Scientist: The target is Immunity protein 50 from Actinomycetes, or possibly one domain of it: MTAVAHPESGLQKATLTSDDLAETPWDYCRIHALAITDDEGPPDDLTPEEFQEQNDLDPEAPSALELHLDLDYIVSRFDPGPMRDIRYWVAPATLTFSNVWNISGDLRSVCLPLELKSLRREPASPDGEPRWHLEGRDADLRFQASRYTLHLRKPPRYGNRVLRMAERGGISFAPHPFI

The starting minibinder is: MRILLIIFSSEDEDDLLAEAEELAGKGFVAYPIKNSKGDGYTVVAIPPKGDEVPEWVKELYDQLKS

Here is the predicted structure of the unmutated complex.
């Protein structure tokens, strides 16, 4: 039997995926940073020639780009009653989308930190590629991606909805959970 | 793995500058971009050499530089 990742907050697991989308709350999660990365060069087990031959056989195969987001993930909310502020269990987290294409939106209007309203997988496009809408309070991003993984990098912290840099350990895109 | 773009903000201006300087030391072009919907800045860092990248990435760079 697998132990619950952080019982005090109700967190069941420190890694969530796109299969968890329907049960994952995104509202008010704050994004502090984003990054776009690619893979380059052949895999360790292929020569450059073997790698090139695979790519030549499918010249329409895209580069493996990823979109990384560093955010404050709100695990749960606690209302201590009248005269007291709402409290939250919050963890710094890395949200990584795989096989990303065609990010659209006005990036000059992306004001970080950005507070989320929602993350949605849109209805299937004619080409069958999943499309995503990352809706924020002040900006939206739309892009194609095959899936995402969300890793909570530290155990949830009880307190305010927003983590200070010292509390969250700065900016990070590390793709590994605290357990 | 190669980083093609980083965009970030911090409530600590010294942290913001230190991160930007660290990226510049690694060869990134790091510069502030004025927020379009309020005061303040978001730092954008782009690598100094454009290797072969998809056209939509080149368009992002052009959008950010203009």
């Amino acid at each position: 039997m697998t132990a619950v990742a952080h019982p005090e907050s109700g967190l069941q697991k420190a890694t969530l995926t796109s299969d968890d989308l329907a049960e994952t709350p995104w509202d008010y999660c704050r994004i502090h940073a984003l990054a776009i990365t690619d893979d380059e060069g052949p895999p360790d087990d292929l020569t450059p020639e073997e790698f090139q031959e695979q790519n030549d056989l499918d010249p329409e195969a895209p580069s493996a780009l990823e979109l990384h987001l560093d955010l404050d993930y709100i695990v749960s909310r606690f209302d201590p009653g009248p005269m007291r502020d709402i409290r939250y269990w919050v963890a710094p987290a890395t949200l990584t989308f795989s096989n990303v294409w065609n990010i659209s939106g006005d990036l000059r209007s992306v004001c970080l930190p950005l507070e989320l309203k929602s993350l949605r997988r849109e209805p299937a496009s004619p080409d069958g590629e999943p499309r995503w809408h990352l809706e924020g309070r002040d900006a939206d991003l739309r892009f194609q991606a095959s899936r995402y993984t969300l890793h909570l990098r530290k155990p949830p912290r009880y307190g305010n909805r927003v983590l200070r840099m010292a509390e969250r350990g700065g900016i990070s895109f590390a793709p590994h959970p605290f357990i | 793995m190669r980083i093609l773009l980083i965009i970030f903000s911090s409530e600590d201006e010294d942290d913001l500058l230190a991160e930007a300087e660290e990226l510049a030391g690694k060869g990134f072009v790091a510069y502030p971009i004025k927020n379009s919907k309020g005061d303040g800045y978001t730092v954008v860092a782009i690598p100094p050499k454009g290797d072969e990248v998809p056209e939509w990435v080149k368009e992002l760079y052009d959008q950010l530089k203009s």

Where do they meet?

Colleague: The binder's first strand pairs with the target's H32 to D38 strand through backbone hydrogen bonds. Its second helix lies against target L65, V100 to I103, and L107. These structures, like every change in binding we discuss, are computed rather than measured.

Scientist: Will R2T, L5M and S66Y let the binder engage the target more strongly?

Colleague: No, much less strongly, by prediction. Binder R2 forms salt bridges with target D38 and E40, while short, neutral threonine keeps only the backbone bond. M5 loses leucine's packing against target I36, and position 66 only grazes the target either way. Either loss could matter.

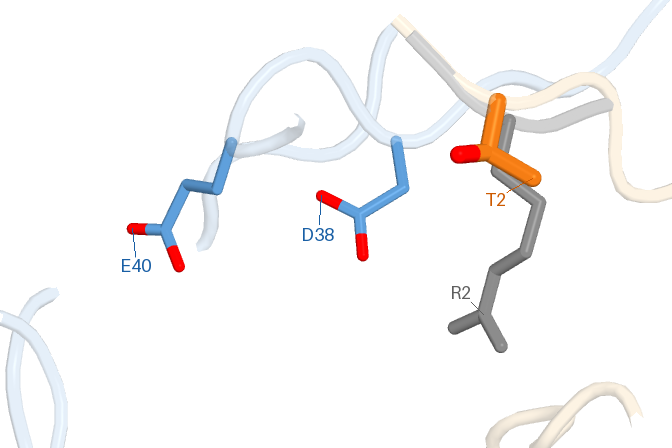
R2T beside target D38 and E40, with the old side chain gray, the new one orange and target residues blue. The close-ups each come from a single predicted structure, whose polar contacts are dashed; the text follows the consensus of the predictions, so the two can differ.

Scientist: What's the verdict on I7T with N35F?

Colleague: Unfavourable, with weaker predicted binding. Binder T7 keeps the strand pairing but leaves target L112. F35 settles against target C111 to P113, while binder T42 loses its hold on L112. The bulky ring may crowd that loop.

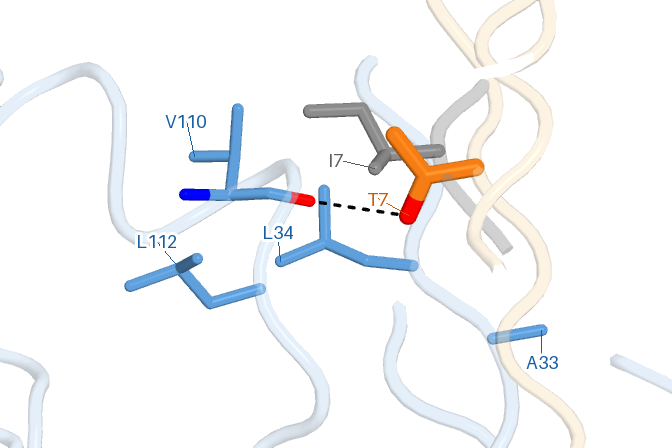
I7T with target A33, L34, V110 and L112.

Scientist: Could you tell me whether I6L with G38E tends to improve or spoil binding?

Colleague: It tends to improve predicted binding, so this mutant becomes the best design so far. Binder I6 only brushes target F173, whereas leucine, branching farther from the backbone, rests against it. E38 adds a salt bridge to target R30 and contact with P113, where glycine offers nothing. Either edit could be responsible.

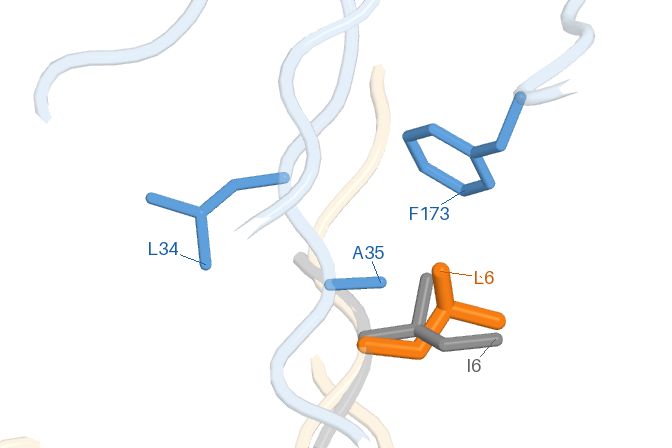
I6L with target L34, A35 and F173.

Scientist: Will L4N, I7Y and Q63D strengthen the engagement?

Colleague: No, binding is predicted to be far weaker, with no reliable placement of the binder. The edits replace binder L4, against target I36 and L65; I7, against target L112; and Q63, which hydrogen-bonds to the backbone of target G105, L107 and R108. I can't say what the replacements touch.

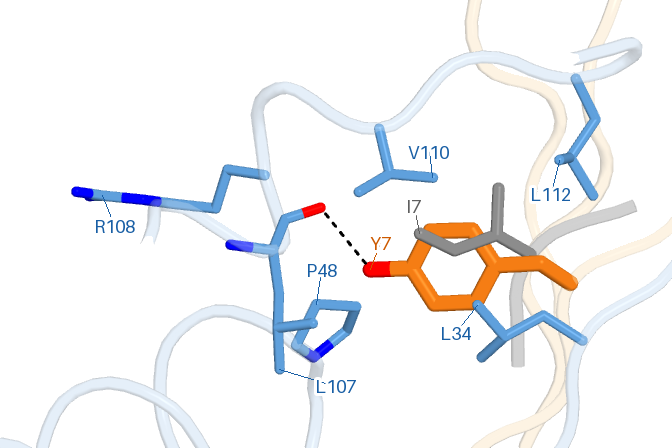
I7Y with target L34, P48, L107, R108, V110 and L112.

Scientist: What's the verdict on L5H, N35R and L64H?

Colleague: Unfavourable: predicted binding falls sharply, and the binder shifts. Its H5 still touches target I36 and R35 reaches target C111, but H64 loses leucine's contact with target L107. Polar histidines probably suit these greasy surfaces poorly.

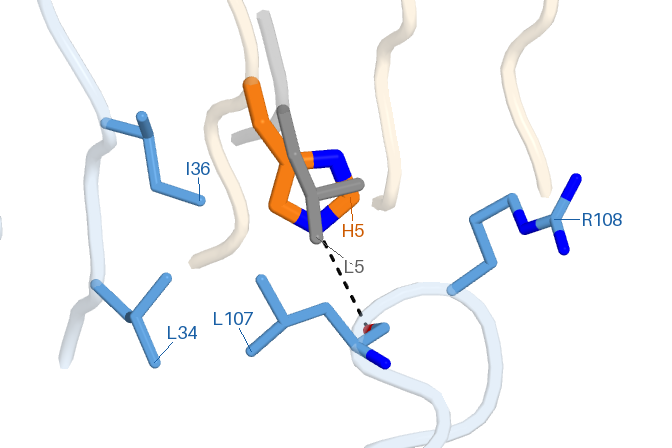
L5H with target L34, I36, L107 and R108.

Scientist: Do S9A, I33V and Q63E tend to improve or spoil binding?

Colleague: They spoil it badly in the prediction. Binder A9 gains contact with target L112 and P113, and position 33 stays clear of the target. E63 forms a salt bridge with target R108 but loses glutamine's backbone bonds, plausibly because a carboxylate cannot donate hydrogen bonds.

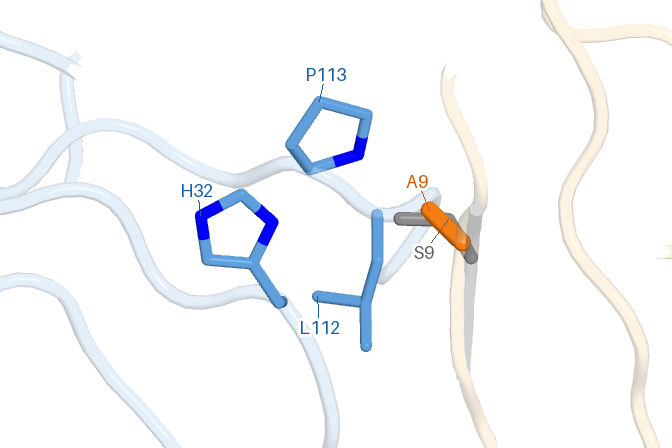
S9A with target H32, L112 and P113.

Scientist: Will I3V, L4R and I7L give a stronger grip?

Colleague: No, a much weaker one is expected. Binder positions 3 and 7 keep their contacts. R4 gains a salt bridge to target D38 but leaves L65, and binder W56 loses target L65, V100 and W101. I infer that leucine at position 4 supports the hydrophobic cluster around W56.

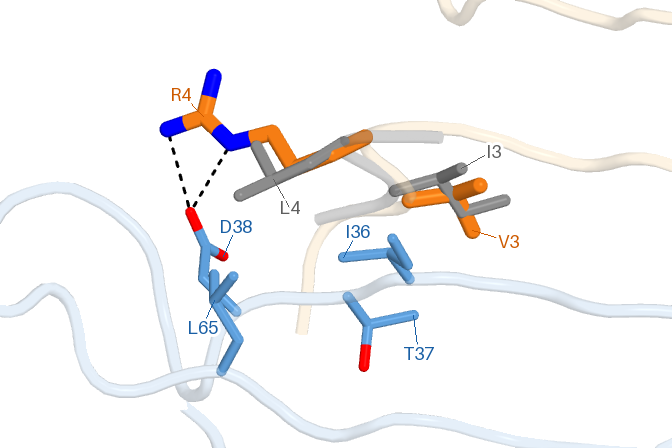
L4R and I3V with target I36, T37, D38 and L65.

Scientist: And the verdict on M1S, L4K and L64I?

Colleague: Strongly unfavourable for predicted binding. Binder S1 touches target T37, and I64 moves from target L107 to V110. K4, like arginine, trades target L65 for a salt bridge to D38, while binder W56 loses target V100 to N102. The repetition suggests that charge cannot replace the hydrophobic fit.

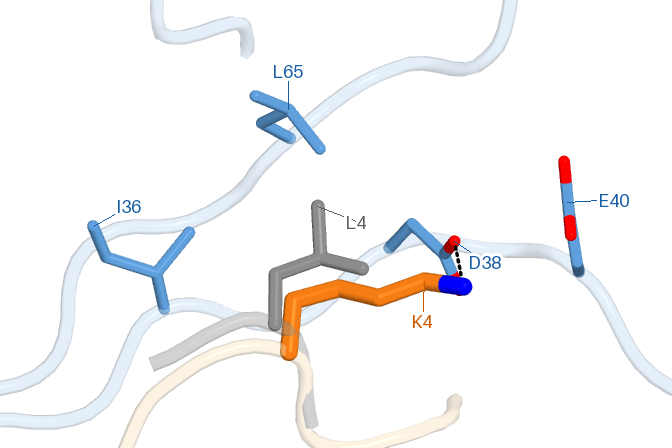
L4K with target I36, D38, E40 and L65.

Scientist: Does L5M with F8L tend to improve or spoil things?

Colleague: It spoils predicted binding considerably. Binder M5 keeps its contacts with target I36 this time. F8 lies against target A33, which the smaller leucine only skims, and binder S10 and E11 lose contacts with target M165 and R164, respectively. The ring may steady this end of the strand.

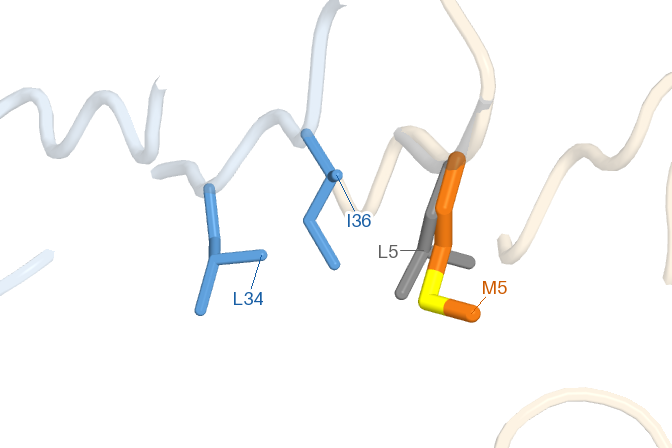
L5M with target L34 and I36.

Scientist: Will R2M and L60R let the binder hold on more strongly?

Colleague: No, far less strongly by prediction, and the complex has no trustworthy arrangement. Methionine removes the binder charge that pairs with target D38, while arginine puts a charge where binder L60 meets hydrophobic target I103 and L107. Either could be costly.

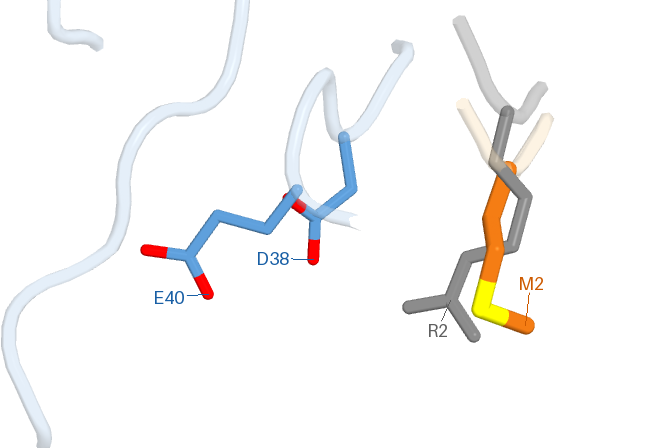
R2M with target D38 and E40.

Scientist: What's the verdict on N35D with P54G?

Colleague: Unfavourable, with much weaker computed binding. Binder D35 picks up target C111, but G54 loses proline's contact with target L65. Binder L4 also leaves L65, and W56 leaves target V100. Flexible glycine may loosen that cluster.

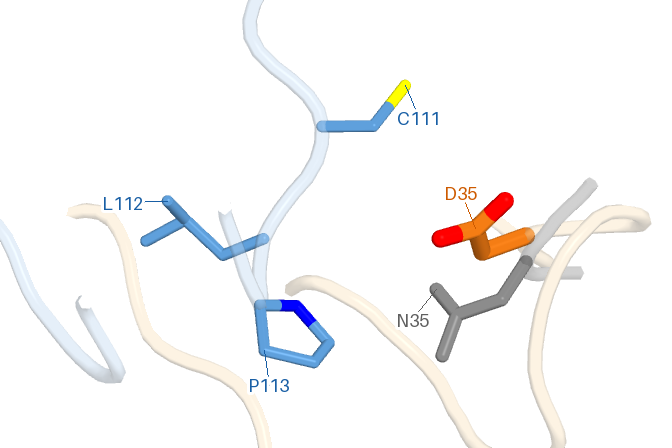
N35D with target C111, L112 and P113.

Scientist: I'd like to know whether M1S, I7L and I33R tend to improve or spoil binding.

Colleague: They tend to improve predicted binding, and all three join the best design so far. Binder I33 has no lasting target contact, but the long arginine hydrogen-bonds to the backbone of target L107, R108 and V110. Binder N35 and T42 also gain contacts around target C111 and L112, though E38 loses target R30 and P113. S1 stays peripheral and L7 loses target L112, so R33 is the likeliest contributor, although no mutant isolates it.

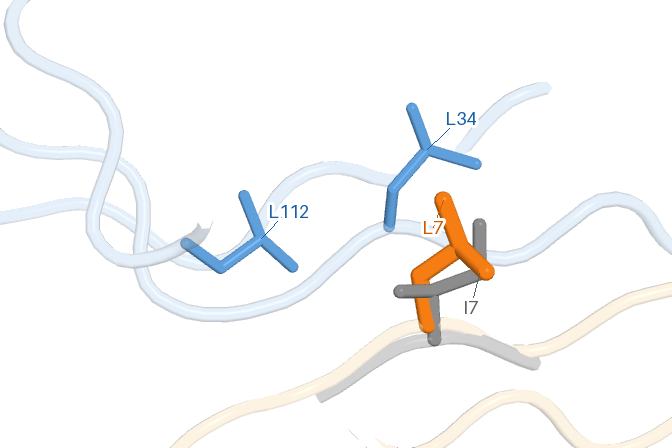
I7L with target L34 and L112.

Scientist: Will R2H and Q63L make the binder engage more strongly?

Colleague: No, predicted binding is far weaker. Binder H2, mostly uncharged, loses the salt bridges to target D38 and E40. L63 leans on target L107 and R108 but cannot make glutamine's hydrogen bonds, and binder L64 leaves L107. Both positions appear to need their polar interactions.

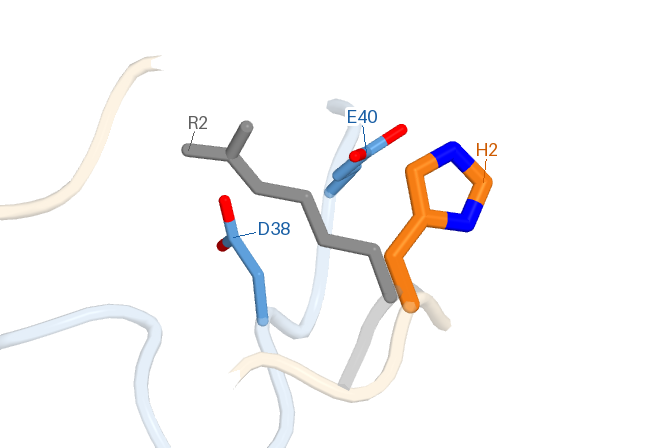
R2H with target D38 and E40.

Scientist: What's the verdict on E38M with L64D?

Colleague: Very unfavourable in the prediction. Binder E38 now pairs with target R137, despite the like charge of D138 nearby, and methionine exchanges that for contact with target P113. D64 abandons target L107 for R108, and binder L4 and W56 lose contacts too. As with histidine and isoleucine at position 64, leaving L107 may be the cost.

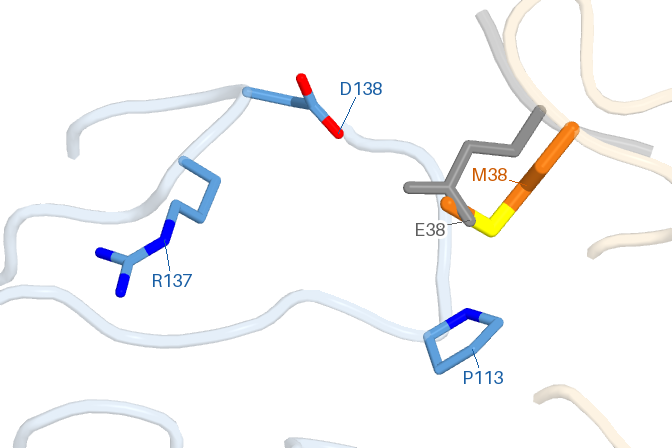
E38M with target P113, R137 and D138.

Scientist: Do L5F, P47D and Q63K tend to improve or spoil binding?

Colleague: They tend to spoil predicted binding. Binder F5 adds contact with target L34, but neighbouring L4 loses its packing against target I36. Position 47 stays off the interface. K63 touches target L107 without glutamine's backbone bonds, which may outweigh the ring's gain.

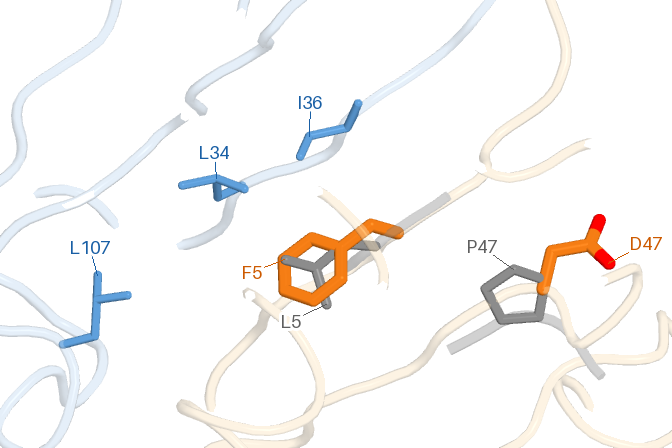
L5F and P47D with target L34, I36 and L107.

Scientist: Will K34F and V57T let the binder engage more strongly?

Colleague: No, much less strongly, as modelled. Binder position 34 stays clear of the target, and T57 loses only valine's faint touch on target L65. Elsewhere binder L5 and L7 gain contacts while L4, S9 and W56 lose some. The edited residues' contacts don't explain so large a drop.

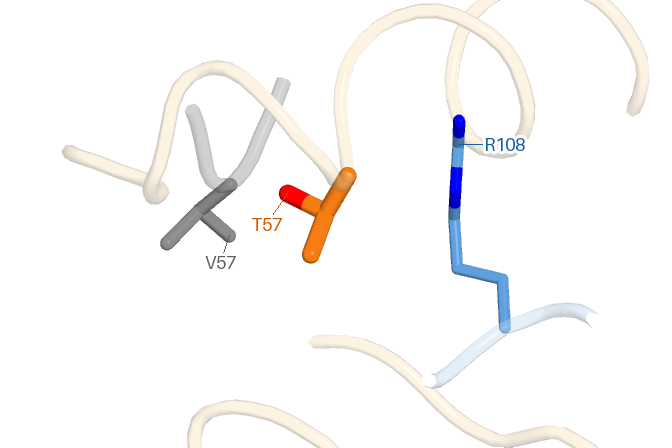
V57T with target R108, the old binder laid onto the new pose.

Scientist: Which design comes out best overall?

Colleague: The one carrying M1S, I6L, I7L, I33R and G38E, which has a confidently modelled interface and is predicted to bind far better than the start: SRILLLLFSSEDEDDLLAEAEELAGKGFVAYPRKNSKEDGYTVVAIPPKGDEVPEWVKELYDQLKS

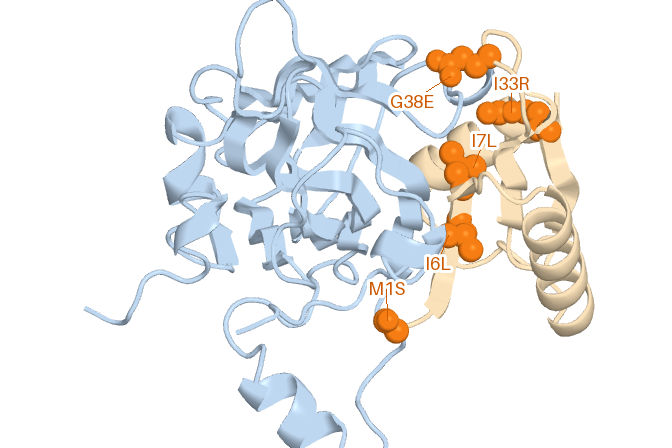
The final complex, with the target pale blue, the binder pale orange and side chains that differ from the start as orange spheres.

Scientist: So what does this target want from a binder?

Colleague: Every mutant combines edits, so individual preferences are inferences. The predictions favour a strand paired along target H32 to D38, with arginine at binder position 2 for target D38 and E40, leucines at 4 and 5 for target I36, leucine at 6 for target F173, and phenylalanine at 8 for target A33 and I171. Binder L4 and W56 cover the patch around target L65, while L60 and L64 cover target L107.

They also favour hydrogen-bond donors facing the target's backbone: binder R33 and Q63 along G105 to V110, and binder S9, N35 and T42 at L112. Binder K37 and E38 complement target D138 and R137.

They disfavour removing the charge at binder position 2, putting polar or charged side chains at 4, 60 or 64, and replacing Q63. Avoid trading hydrophobic contact or backbone hydrogen bonds for a new salt bridge, since each mutant making that trade at position 4 or 63 is predicted to bind far more weakly.